# An 80-residue minibinder on a Bacillaceae NUDIX hydrolase, mutation by mutation

The surface covered here is mixed: β-strands offering greasy and aromatic side chains, a helix rich in positive charge, and an acidic stretch where a loop runs into another helix. It belongs to a NUDIX hydrolase from Bacillaceae, one of a family that cleaves nucleoside diphosphates linked to other groups. Everything below about structure or binding was computed, not measured at the bench.

Target: MRSRGSAVLIKNQSVALVKRVYSNHTYYVFPGGGVEKGETLEEATIREALEELNVDIRIERLLITIFYHGTQYFFLASILEGDIAIGKGNEYRDKERKRGTYEPMWIPLNQLPSIDVRPKEVRHYIKQIWRSFI

Starting minibinder: MEEIMEKANEFAQKEAKEVPSEEQLEQLKNEMQQLNEKYESGENPEEVEKQYFKLMIKYYPVFIKIYEAVKKEEEAEKQQ

The two are predicted to dock like this:
Amino acid sequence: MRSRGSAVLIKNQSVALVKRVYSNHTYYVFPGGGVEKGETLEEATIREALEELNVDIRIERLLITIFYHGTQYFFLASILEGDIAIGKGNEYRDKERKRGTYEPMWIPLNQLPSIDVRPKEVRHYIKQIWRSFI
Amino acid sequence: MEEIMEKANEFAQKEAKEVPSEEQLEQLKNEMQQLNEKYESGENPEEVEKQYFKLMIKYYPVFIKIYEAVKKEEEAEKQQ
């Protein structure tokens, strides 16, 4: 299955992203991952948020769907419990971690135009929805 | 901006009773690719960014149909 679920978490005029550094290039991605056997899209998204950001979330609704190496679903979500670990990388036990380090963080919405957020379609979408903070 | 999303959601729910056609999916993919090419060219970046948003609103009913089809498949698998 090629479906992926990702969370868009907005709090205090910031969005939760995962900073990645690979080959001296810094970029930011939304927390998320592939759907595992026996999971729904929402369950996968909730699991990935807990694994990557150390938060429990509730899925509110679908925001956008991206067709790239399968189908990626981006959900608006809210935090039920927990807080994103500050200054501590969320180290995947994924054996494919050759792509560098992972660091979850809150990024102020007004910084979105100056950083490499992927996918760019989702960044553009968020930028327009929350224009007053950018 | 939030009002725009609410109206898009209402429209999408009214249209969500139909399975998306292969033609609708292909058109969405083509329009997205055209915007990506415009964005990479660097011409009128602010206008192109607004066009991404308009495209996402236009095709939100298709996103919902795809998502609901996945939900129906997930429900069927749970019945086994």

On the target, the strands contribute Leu62, Ile64, Phe67, Tyr73 and Phe75, the positive helix Lys120, Arg123, Lys127 and Arg131, and the acidic stretch Glu42 and Glu43. The binder's helix 3 does most of the work, with help from helix 2 and the N-terminus. All mutations are in the binder. Each mutant is compared with the incumbent, the best design so far, which at first is the starting one.

## Tyr60 to Trp, Tyr67 to Trp

This mutant put tryptophan in place of Tyr60 and Tyr67, both on helix 3. Tyr60 hydrogen-bonded to the backbone of the target's Leu62 and packed on Leu62 and Leu63. Tyr67 nestled among Leu41, Glu42, Leu62, Tyr73 and Phe75, with a hydrogen bond to Glu42. Predicted binding strength was lower than for the incumbent, which stayed. The model gave neither tryptophan a reliable placement; the bulkier rings may not fit where tyrosines did.

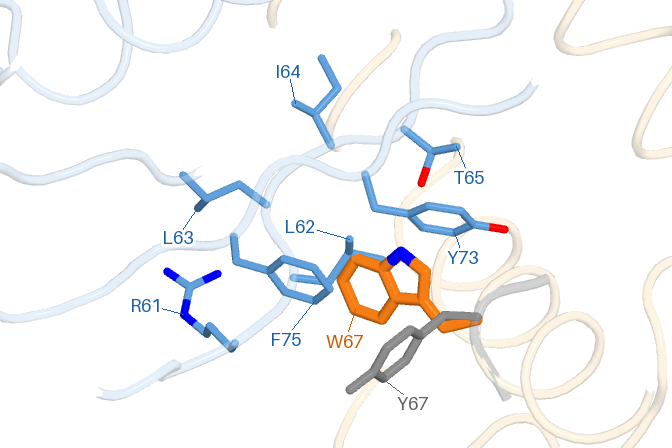
Tryptophan in place of the binder's Tyr67 (old side chain gray, new one orange), laid onto the earlier design's pose beside target residues including Leu62, Tyr73 and Phe75 (blue). Each close-up shows one of several predicted models, with close polar atoms joined by dashes; the text follows the consensus of the predictions, so the two can differ.

## Lys29 to Trp, Tyr67 to Trp

Here tryptophan at 67 came with tryptophan in place of Lys29, a helix 2 residue lying against the target's Phe67. Tyr67 had the same contacts as before. Predicted binding of the target deteriorated, and the incumbent stayed. Again the new side chains could not be placed with confidence. Tryptophan at 67 has now lost with two different partners, which hints that it is a poor substitute there, though neither mutant isolates it.

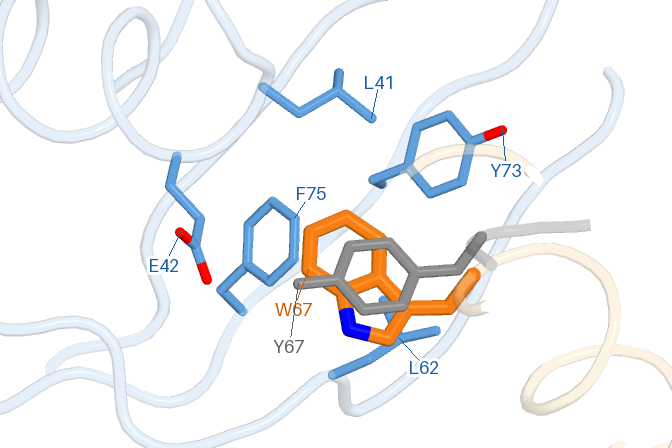
Tryptophan in place of the binder's Tyr67, near the target's Leu41, Glu42, Leu62, Tyr73 and Phe75.

## Tyr67 to Gly, Lys71 to Arg

Glycine replaced Tyr67, and arginine replaced Lys71, one turn further along helix 3, where the lysine formed a salt bridge with the target's Glu42. For this target the pair was predicted to be unfavorable, so the incumbent stayed. No trustworthy pose came out. Arginine keeps the positive charge, so the likelier culprit is glycine, which has no side chain to fill the tyrosine's place.

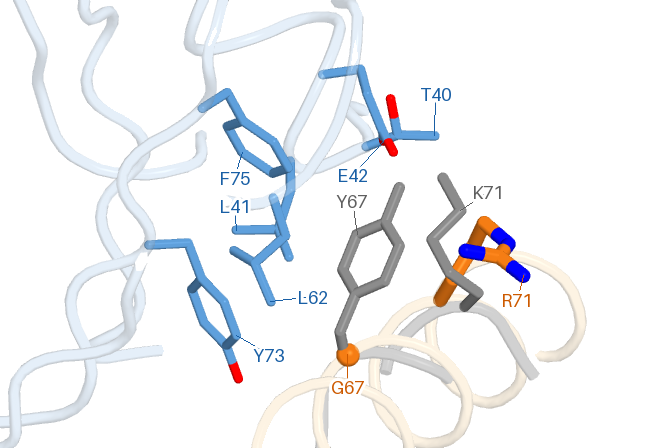
Glycine in place of Tyr67 and arginine in place of Lys71 on the binder, laid onto the earlier design's pose near the target's Leu41, Glu42 and Tyr73.

## Asn36 to Met, Lys71 to Val

Methionine replaced Asn36, which only grazed the target's Lys120 and Glu121 from helix 2, and valine replaced Lys71, the partner of Glu42. Versus the incumbent, this mutant was predicted to bind worse, and it was dropped. Its interface was not modelled confidently. Valine cannot pair with Glu42, which may explain part of the loss; the share due to methionine is unknown.

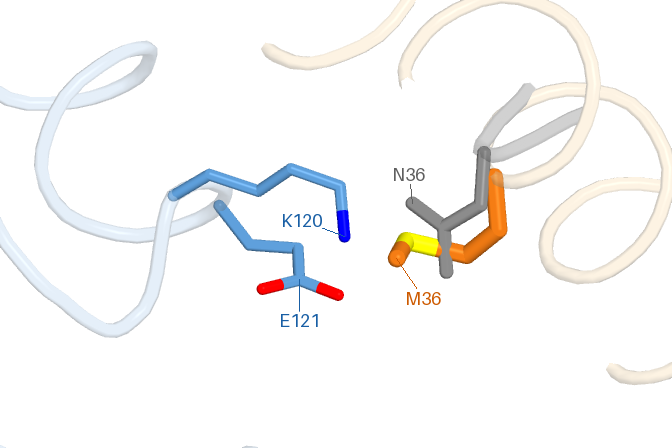
Methionine in place of the binder's Asn36, laid onto the earlier design's pose beside the target's Lys120 and Glu121.

## Tyr39 to Phe, Lys50 to Phe

Phenylalanine went in at two sites. Tyr39, on helix 2, packed on the target's Lys120 and His124 and hydrogen-bonded to Arg123; Lys50, on helix 3, sat near the like-charged Arg131. The mutant was predicted to bind about as well as the incumbent, which was kept. Phe39 held the packing but lost the hydrogen bond, while the binder's Glu49 picked up a salt bridge with Arg123. That gain may have offset the loss.

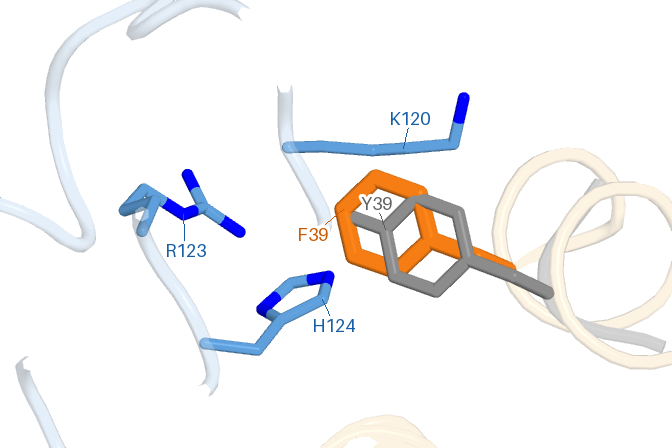
Phenylalanine in place of the binder's Tyr39, near the target's Lys120, Arg123 and His124.

## Met1 to Arg, Tyr60 to Ile

Arginine replaced Met1, which rested on the target's Gln128 and Ile129, and isoleucine replaced Tyr60, the residue bonded to Leu62's backbone. Binding strength was predicted to be lower than the incumbent's, so nothing carried forward. The model was unsure of both new residues. Isoleucine has no polar group to replace the tyrosine's hydrogen bond, a plausible contributor.

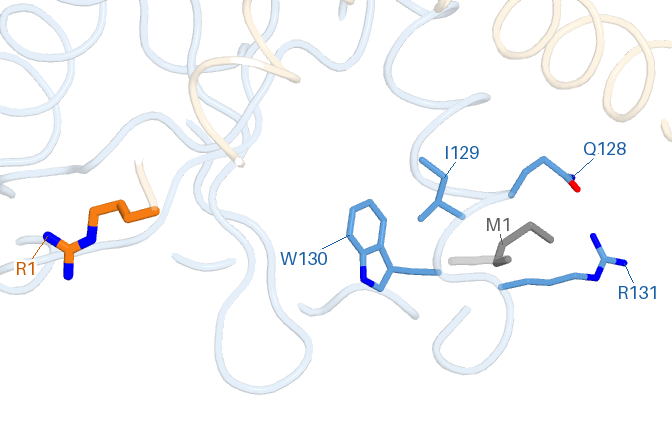
Arginine in place of the binder's Met1, laid onto the earlier design's pose near the target's Gln128, Ile129, Trp130 and Arg131.

## Glu2 to Leu, Leu25 to Ile

Leucine replaced Glu2 on helix 1 and isoleucine replaced Leu25 on helix 2; neither original residue had a lasting contact with the target. Predicted binding improved, and this mutant became the incumbent. Leu2 only skimmed the target's Leu76, Ile129 and Trp130, whereas Ile25 now packed on Phe67, and the binder's Glu6 gained a salt bridge with Arg61. The added greasy and charged contacts probably helped, but the two mutations cannot be credited separately.

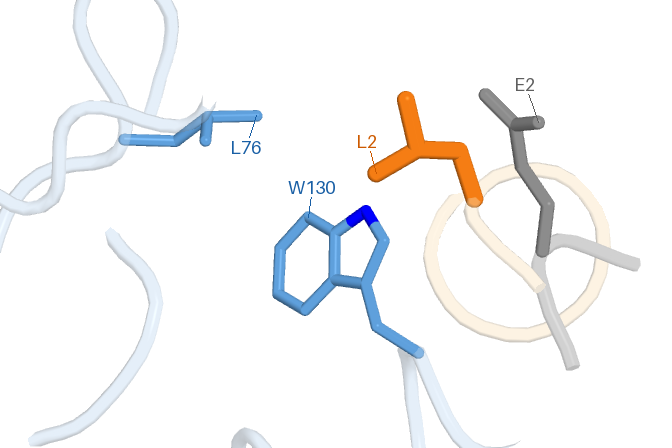
Leucine in place of the binder's Glu2, near the target's Leu76 and Trp130.

## Glu46 to Tyr, Glu74 to Arg

Both glutamates are on helix 3. Glu46, replaced by tyrosine, made a salt bridge with the target's Arg131. Glu74, replaced by arginine, lay on Thr40 and hydrogen-bonded to the backbone of Leu41, with the like-charged Glu42 close by. The pair was predicted to be strongly unfavorable, and the incumbent stood. With no dependable pose, the size of the drop is hard to explain, particularly as arginine's charge should have suited Glu42.

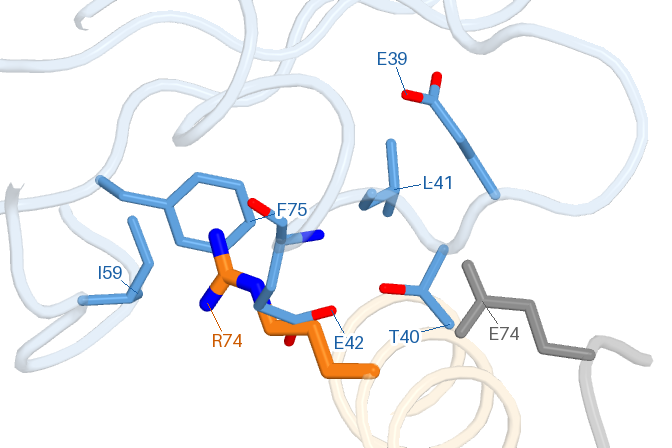
Arginine in place of the binder's Glu74, laid onto the earlier design's pose near the target's Glu39, Thr40, Leu41 and Glu42.

## Glu40 to Met, Glu46 to Arg

Methionine replaced Glu40, which brushed the target's Lys120 from helix 2, and arginine replaced Glu46, the partner of Arg131. Versus the incumbent, the mutant was predicted to bind far worse and was discarded. The interface was again unresolved. Arginine at 46 would swap an attraction to Arg131 for a repulsion, a likely part of the problem.

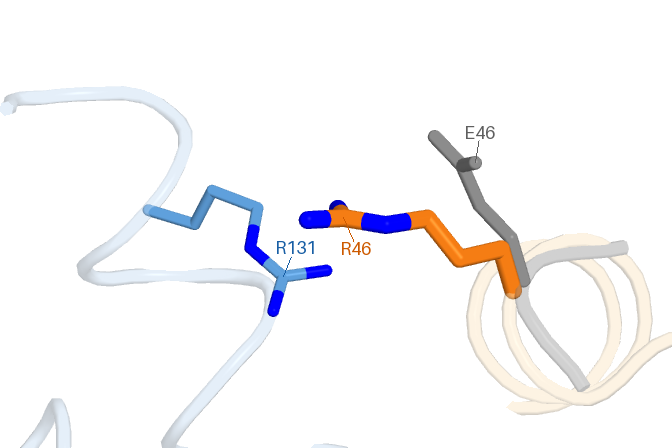
Arginine in place of the binder's Glu46, facing the target's Arg131.

## Glu46 to Leu, Lys50 to Glu

Leucine replaced Glu46, again removing the salt bridge with Arg131, while glutamate replaced Lys50, whose positive charge sat near that same arginine. This mutant was predicted to bind about as well as the incumbent, which was retained. Leu46 made no lasting contact and Glu50 merely grazed Gln128. The Glu46 salt bridge therefore looks dispensable, at least when the nearby lysine goes too.

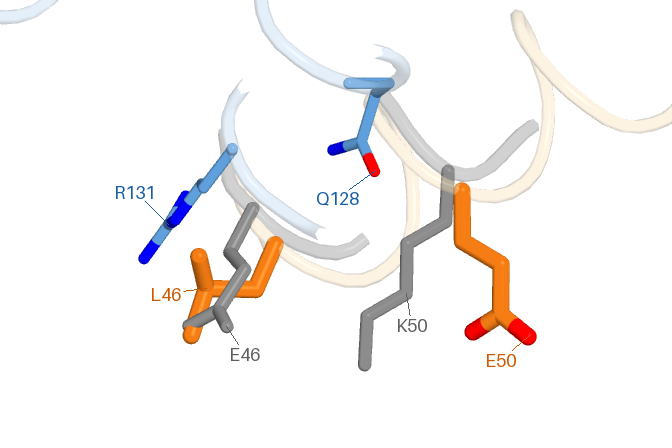
Leucine in place of Glu46 and glutamate in place of Lys50 on the binder, near the target's Gln128 and Arg131.

## Glu49 to Arg, Glu74 to Asp

Arginine replaced Glu49, which packed on the target's His124 and paired with Lys127, and aspartate replaced Glu74 beside Thr40 and Leu41. Modelled binding strength was lower than the incumbent's, so the incumbent stayed. Asp74 reproduced the glutamate's contacts. Arg49 kept His124 but lost the salt bridge, and its positive charge suits Lys127 poorly, which probably hurt. The salt bridge between the binder's Lys71 and Glu42 also disappeared.

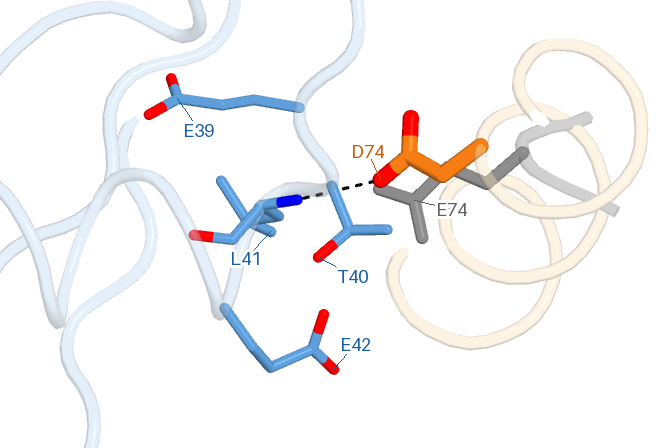
Aspartate in place of the binder's Glu74, near the target's Glu39, Thr40, Leu41 and Glu42.

## Glu40 to Gln, Tyr60 to Thr

Glutamine replaced Glu40, still a marginal neighbor of the target's Lys120, and threonine replaced Tyr60, which hydrogen-bonded to Leu62's backbone. Predicted binding deteriorated, and the incumbent held. Gln40 touched Lys120 as lightly as before, but Thr60 had no lasting contact. The smaller side chain probably falls short of what tyrosine reached.

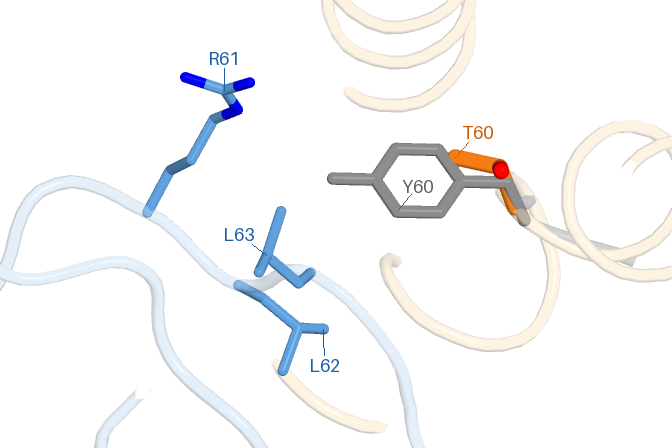
Threonine in place of the binder's Tyr60, near the target's Arg61, Leu62 and Leu63.

## Glu6 to Asp, Tyr52 to Leu

Aspartate replaced Glu6, the helix 1 partner of the target's Arg61, and leucine replaced Tyr52, which packed on Glu121 and His124 from helix 3. The pair was predicted to be strongly unfavorable for binding, and the incumbent stayed. Neither new residue was placed reliably. Aspartate keeps the charge on a shorter side chain, and leucine lacks the aromatic ring; either could matter.

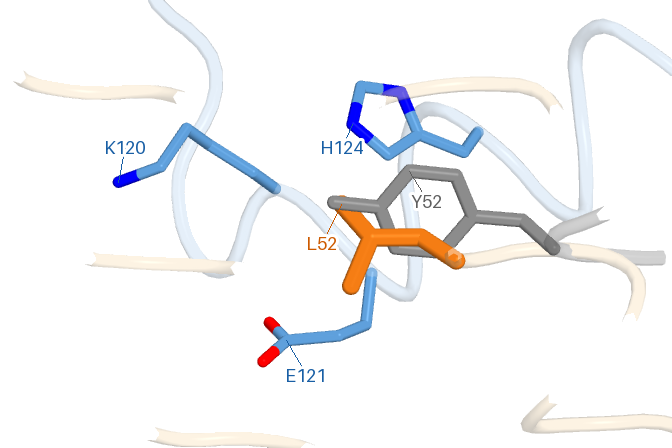
Leucine in place of the binder's Tyr52, near the target's Lys120, Glu121 and His124.

## Glu6 to Ala, Tyr67 to Asp

Alanine replaced Glu6, removing the charge that paired with Arg61, and aspartate replaced Tyr67, which packed on the target's Leu41, Glu42, Leu62 and Phe75 and hydrogen-bonded to Glu42. Versus the incumbent, this mutant was predicted to bind far worse, and it was rejected. No secure pose emerged. Aspartate sets a negative charge among greasy residues and near Glu42, a likely source of trouble.

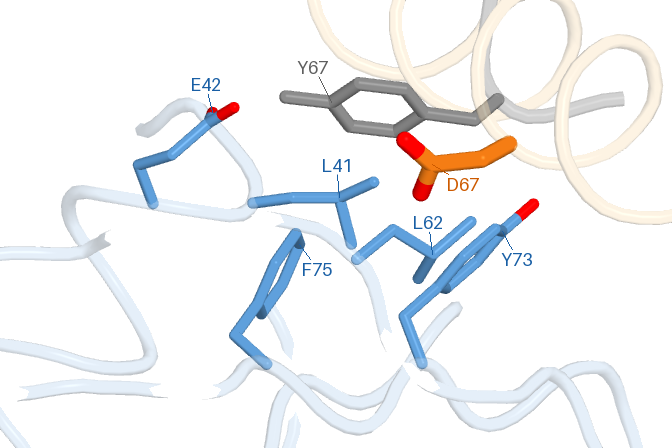
Aspartate in place of the binder's Tyr67, laid onto the earlier design's pose near the target's Leu41, Glu42, Leu62, Tyr73 and Phe75.

## Phe63 to Leu, Ile66 to Gln

Leucine replaced Phe63, which packed on the target's Ile64 and Thr65, and glutamine replaced Ile66, which packed on Phe67 and Tyr73. The mutant was predicted to bind more avidly than the incumbent, and it took over that role. Leu63 kept its neighbors and added Phe67; Gln66 kept Tyr73 and gained a hydrogen bond to it. A polar group beside the tyrosine may have helped, though the two mutations were not separated.

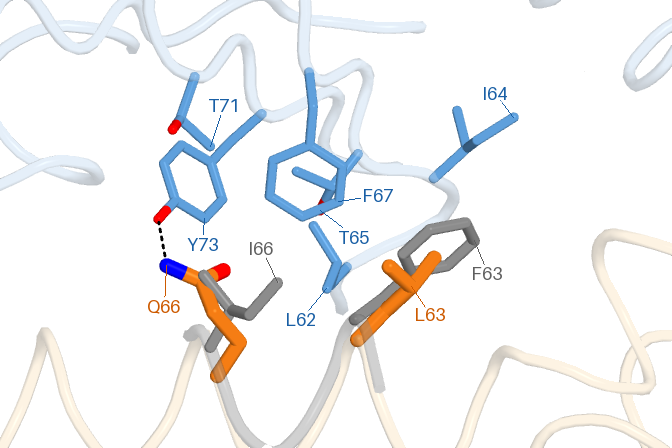
Leucine in place of Phe63 and glutamine in place of Ile66 on the binder, near the target's Ile64, Thr65, Phe67 and Tyr73.

## Met56 to Ile, Glu74 to Leu

Isoleucine replaced Met56, which packed on the target's Ile64 and Tyr125, and leucine replaced Glu74, with its hydrogen bond to Leu41's backbone and its like-charged neighbor Glu42. Predicted binding strength was higher than the incumbent's, so this mutant became the new one. Ile56 kept both contacts, and Leu74 packed on Thr40 and Leu41. Trading a negative charge near Glu42 for a greasy contact is a plausible benefit.

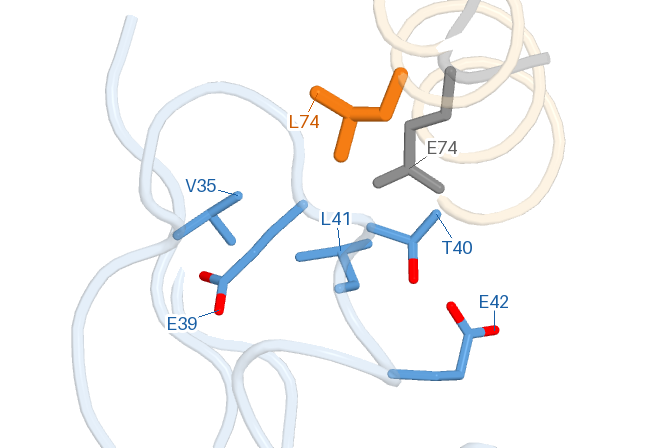
Leucine in place of the binder's Glu74, near the target's Val35, Glu39, Thr40, Leu41 and Glu42.

## Lys29 to Ala, Ile64 to Met

Alanine replaced Lys29, which packed on the target's Phe67, and methionine replaced Ile64, which packed on Leu62. Predicted binding deteriorated sharply, and the incumbent stayed. Met64 still covered Leu62, while the shorter Ala29 hardly reached Phe67. A few contacts elsewhere also went, but these changes seem too modest to account for so large a drop.

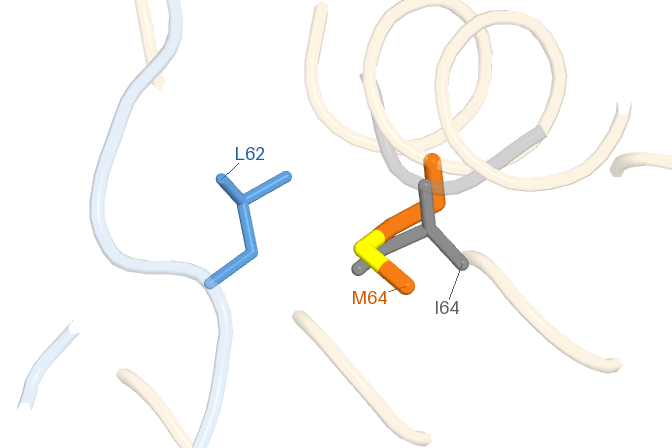
Methionine in place of the binder's Ile64, near the target's Leu62.

## Leu74 to Glu, Ala76 to Glu

Glutamate returned in place of Leu74, which packed on the target's Thr40 and Leu41, and another replaced Ala76, which had no lasting contact. The pair was predicted to be unfavorable, leaving the incumbent in place. Glu74 recovered its hydrogen bond to Leu41's backbone, but the salt bridge between the binder's Lys71 and Glu42 was lost. Glu76 touched nothing steadily. Extra negative charge near Glu42 may be the cost.

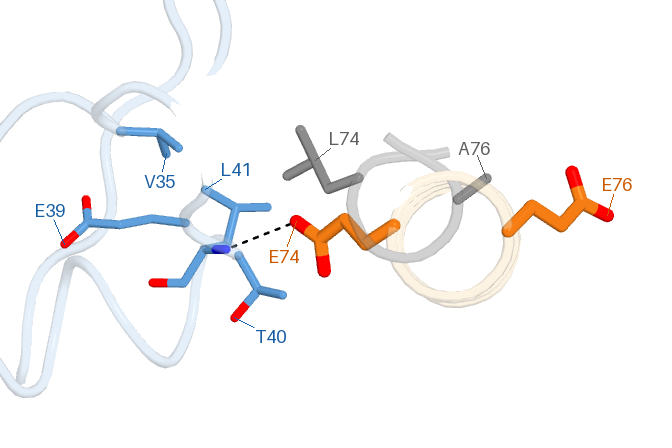
Glutamate in place of Leu74 and of Ala76 on the binder, near the target's Val35, Glu39, Thr40 and Leu41.

## Glu40 to Asp, Leu74 to Glu

Glutamate again replaced Leu74, this time with aspartate in place of Glu40, the light neighbor of the target's Lys120. Versus the incumbent, the mutant was predicted to bind worse, and it was not adopted. Asp40 did form a salt bridge with Lys120, yet Lys71 again lost its own with Glu42. The gain at the edge apparently did not repay the losses around position 74.

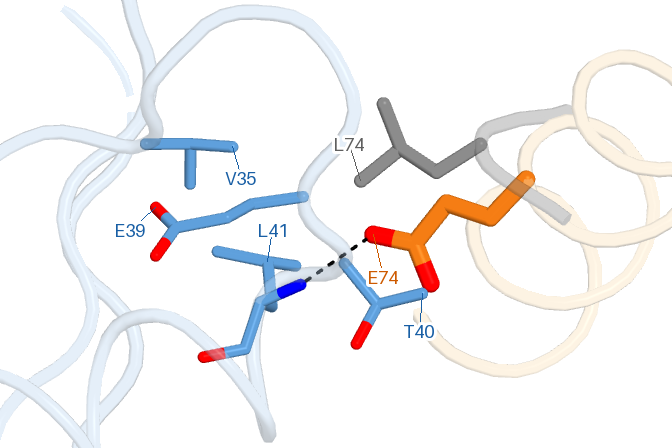
Glutamate in place of the binder's Leu74, near the target's Val35, Glu39, Thr40 and Leu41.

## The final design

The overall best is the mutant that brought in Ile56 and Leu74, built on Leu2, Ile25, Leu63 and Gln66. It is predicted to bind far better than the starting design, through a confidently modelled interface.

Final minibinder: MLEIMEKANEFAQKEAKEVPSEEQIEQLKNEMQQLNEKYESGENPEEVEKQYFKLIIKYYPVLIKQYEAVKKELEAEKQQ

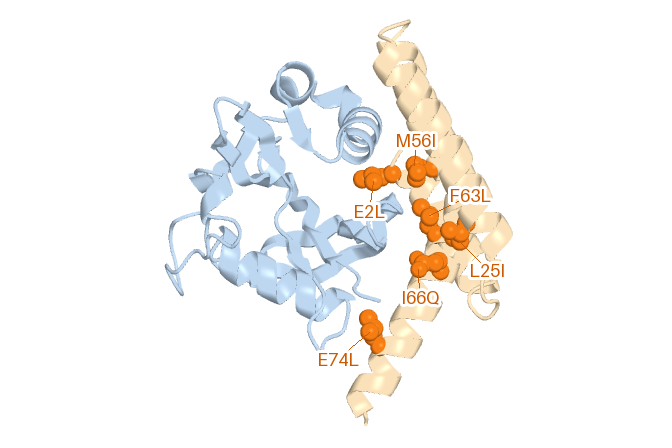
The whole final complex, with the target in pale blue, the binder in pale orange and the side chains that differ from the start as orange spheres.

## What this target wants from a binder

The predictions favor a helix 3 that presents tyrosines to the strands. At 60, tryptophan, isoleucine and threonine all lost, and at 67 so did tryptophan, glycine and aspartate. Every one of those mutants carried a second mutation, but the pattern favors keeping an aromatic ring with a hydroxyl at both sites.

Around them, the predictions favor medium-sized greasy side chains: isoleucine at 25 and 56, and leucine at 63 against Thr65 and Phe67. Glutamine at 66 suits Tyr73. Leucine at 74 came in with a gain, and both mutants that reversed it lost, although a partner was present each time.

Charge should be matched to the target. Glu6 facing Arg61, Glu49 facing Lys127 and Lys71 facing Glu42 all look worth keeping; arginine at 49 or 46, near the target's positive helix, looks best avoided. Not every charged or polar contact matters equally: leucine at 46 was tolerated alongside glutamate at 50, and Tyr39 could lose its hydroxyl when Lys50 also changed. Lys29 is better left alone, since both tryptophan and alanine lost there, for reasons the contacts only partly explain.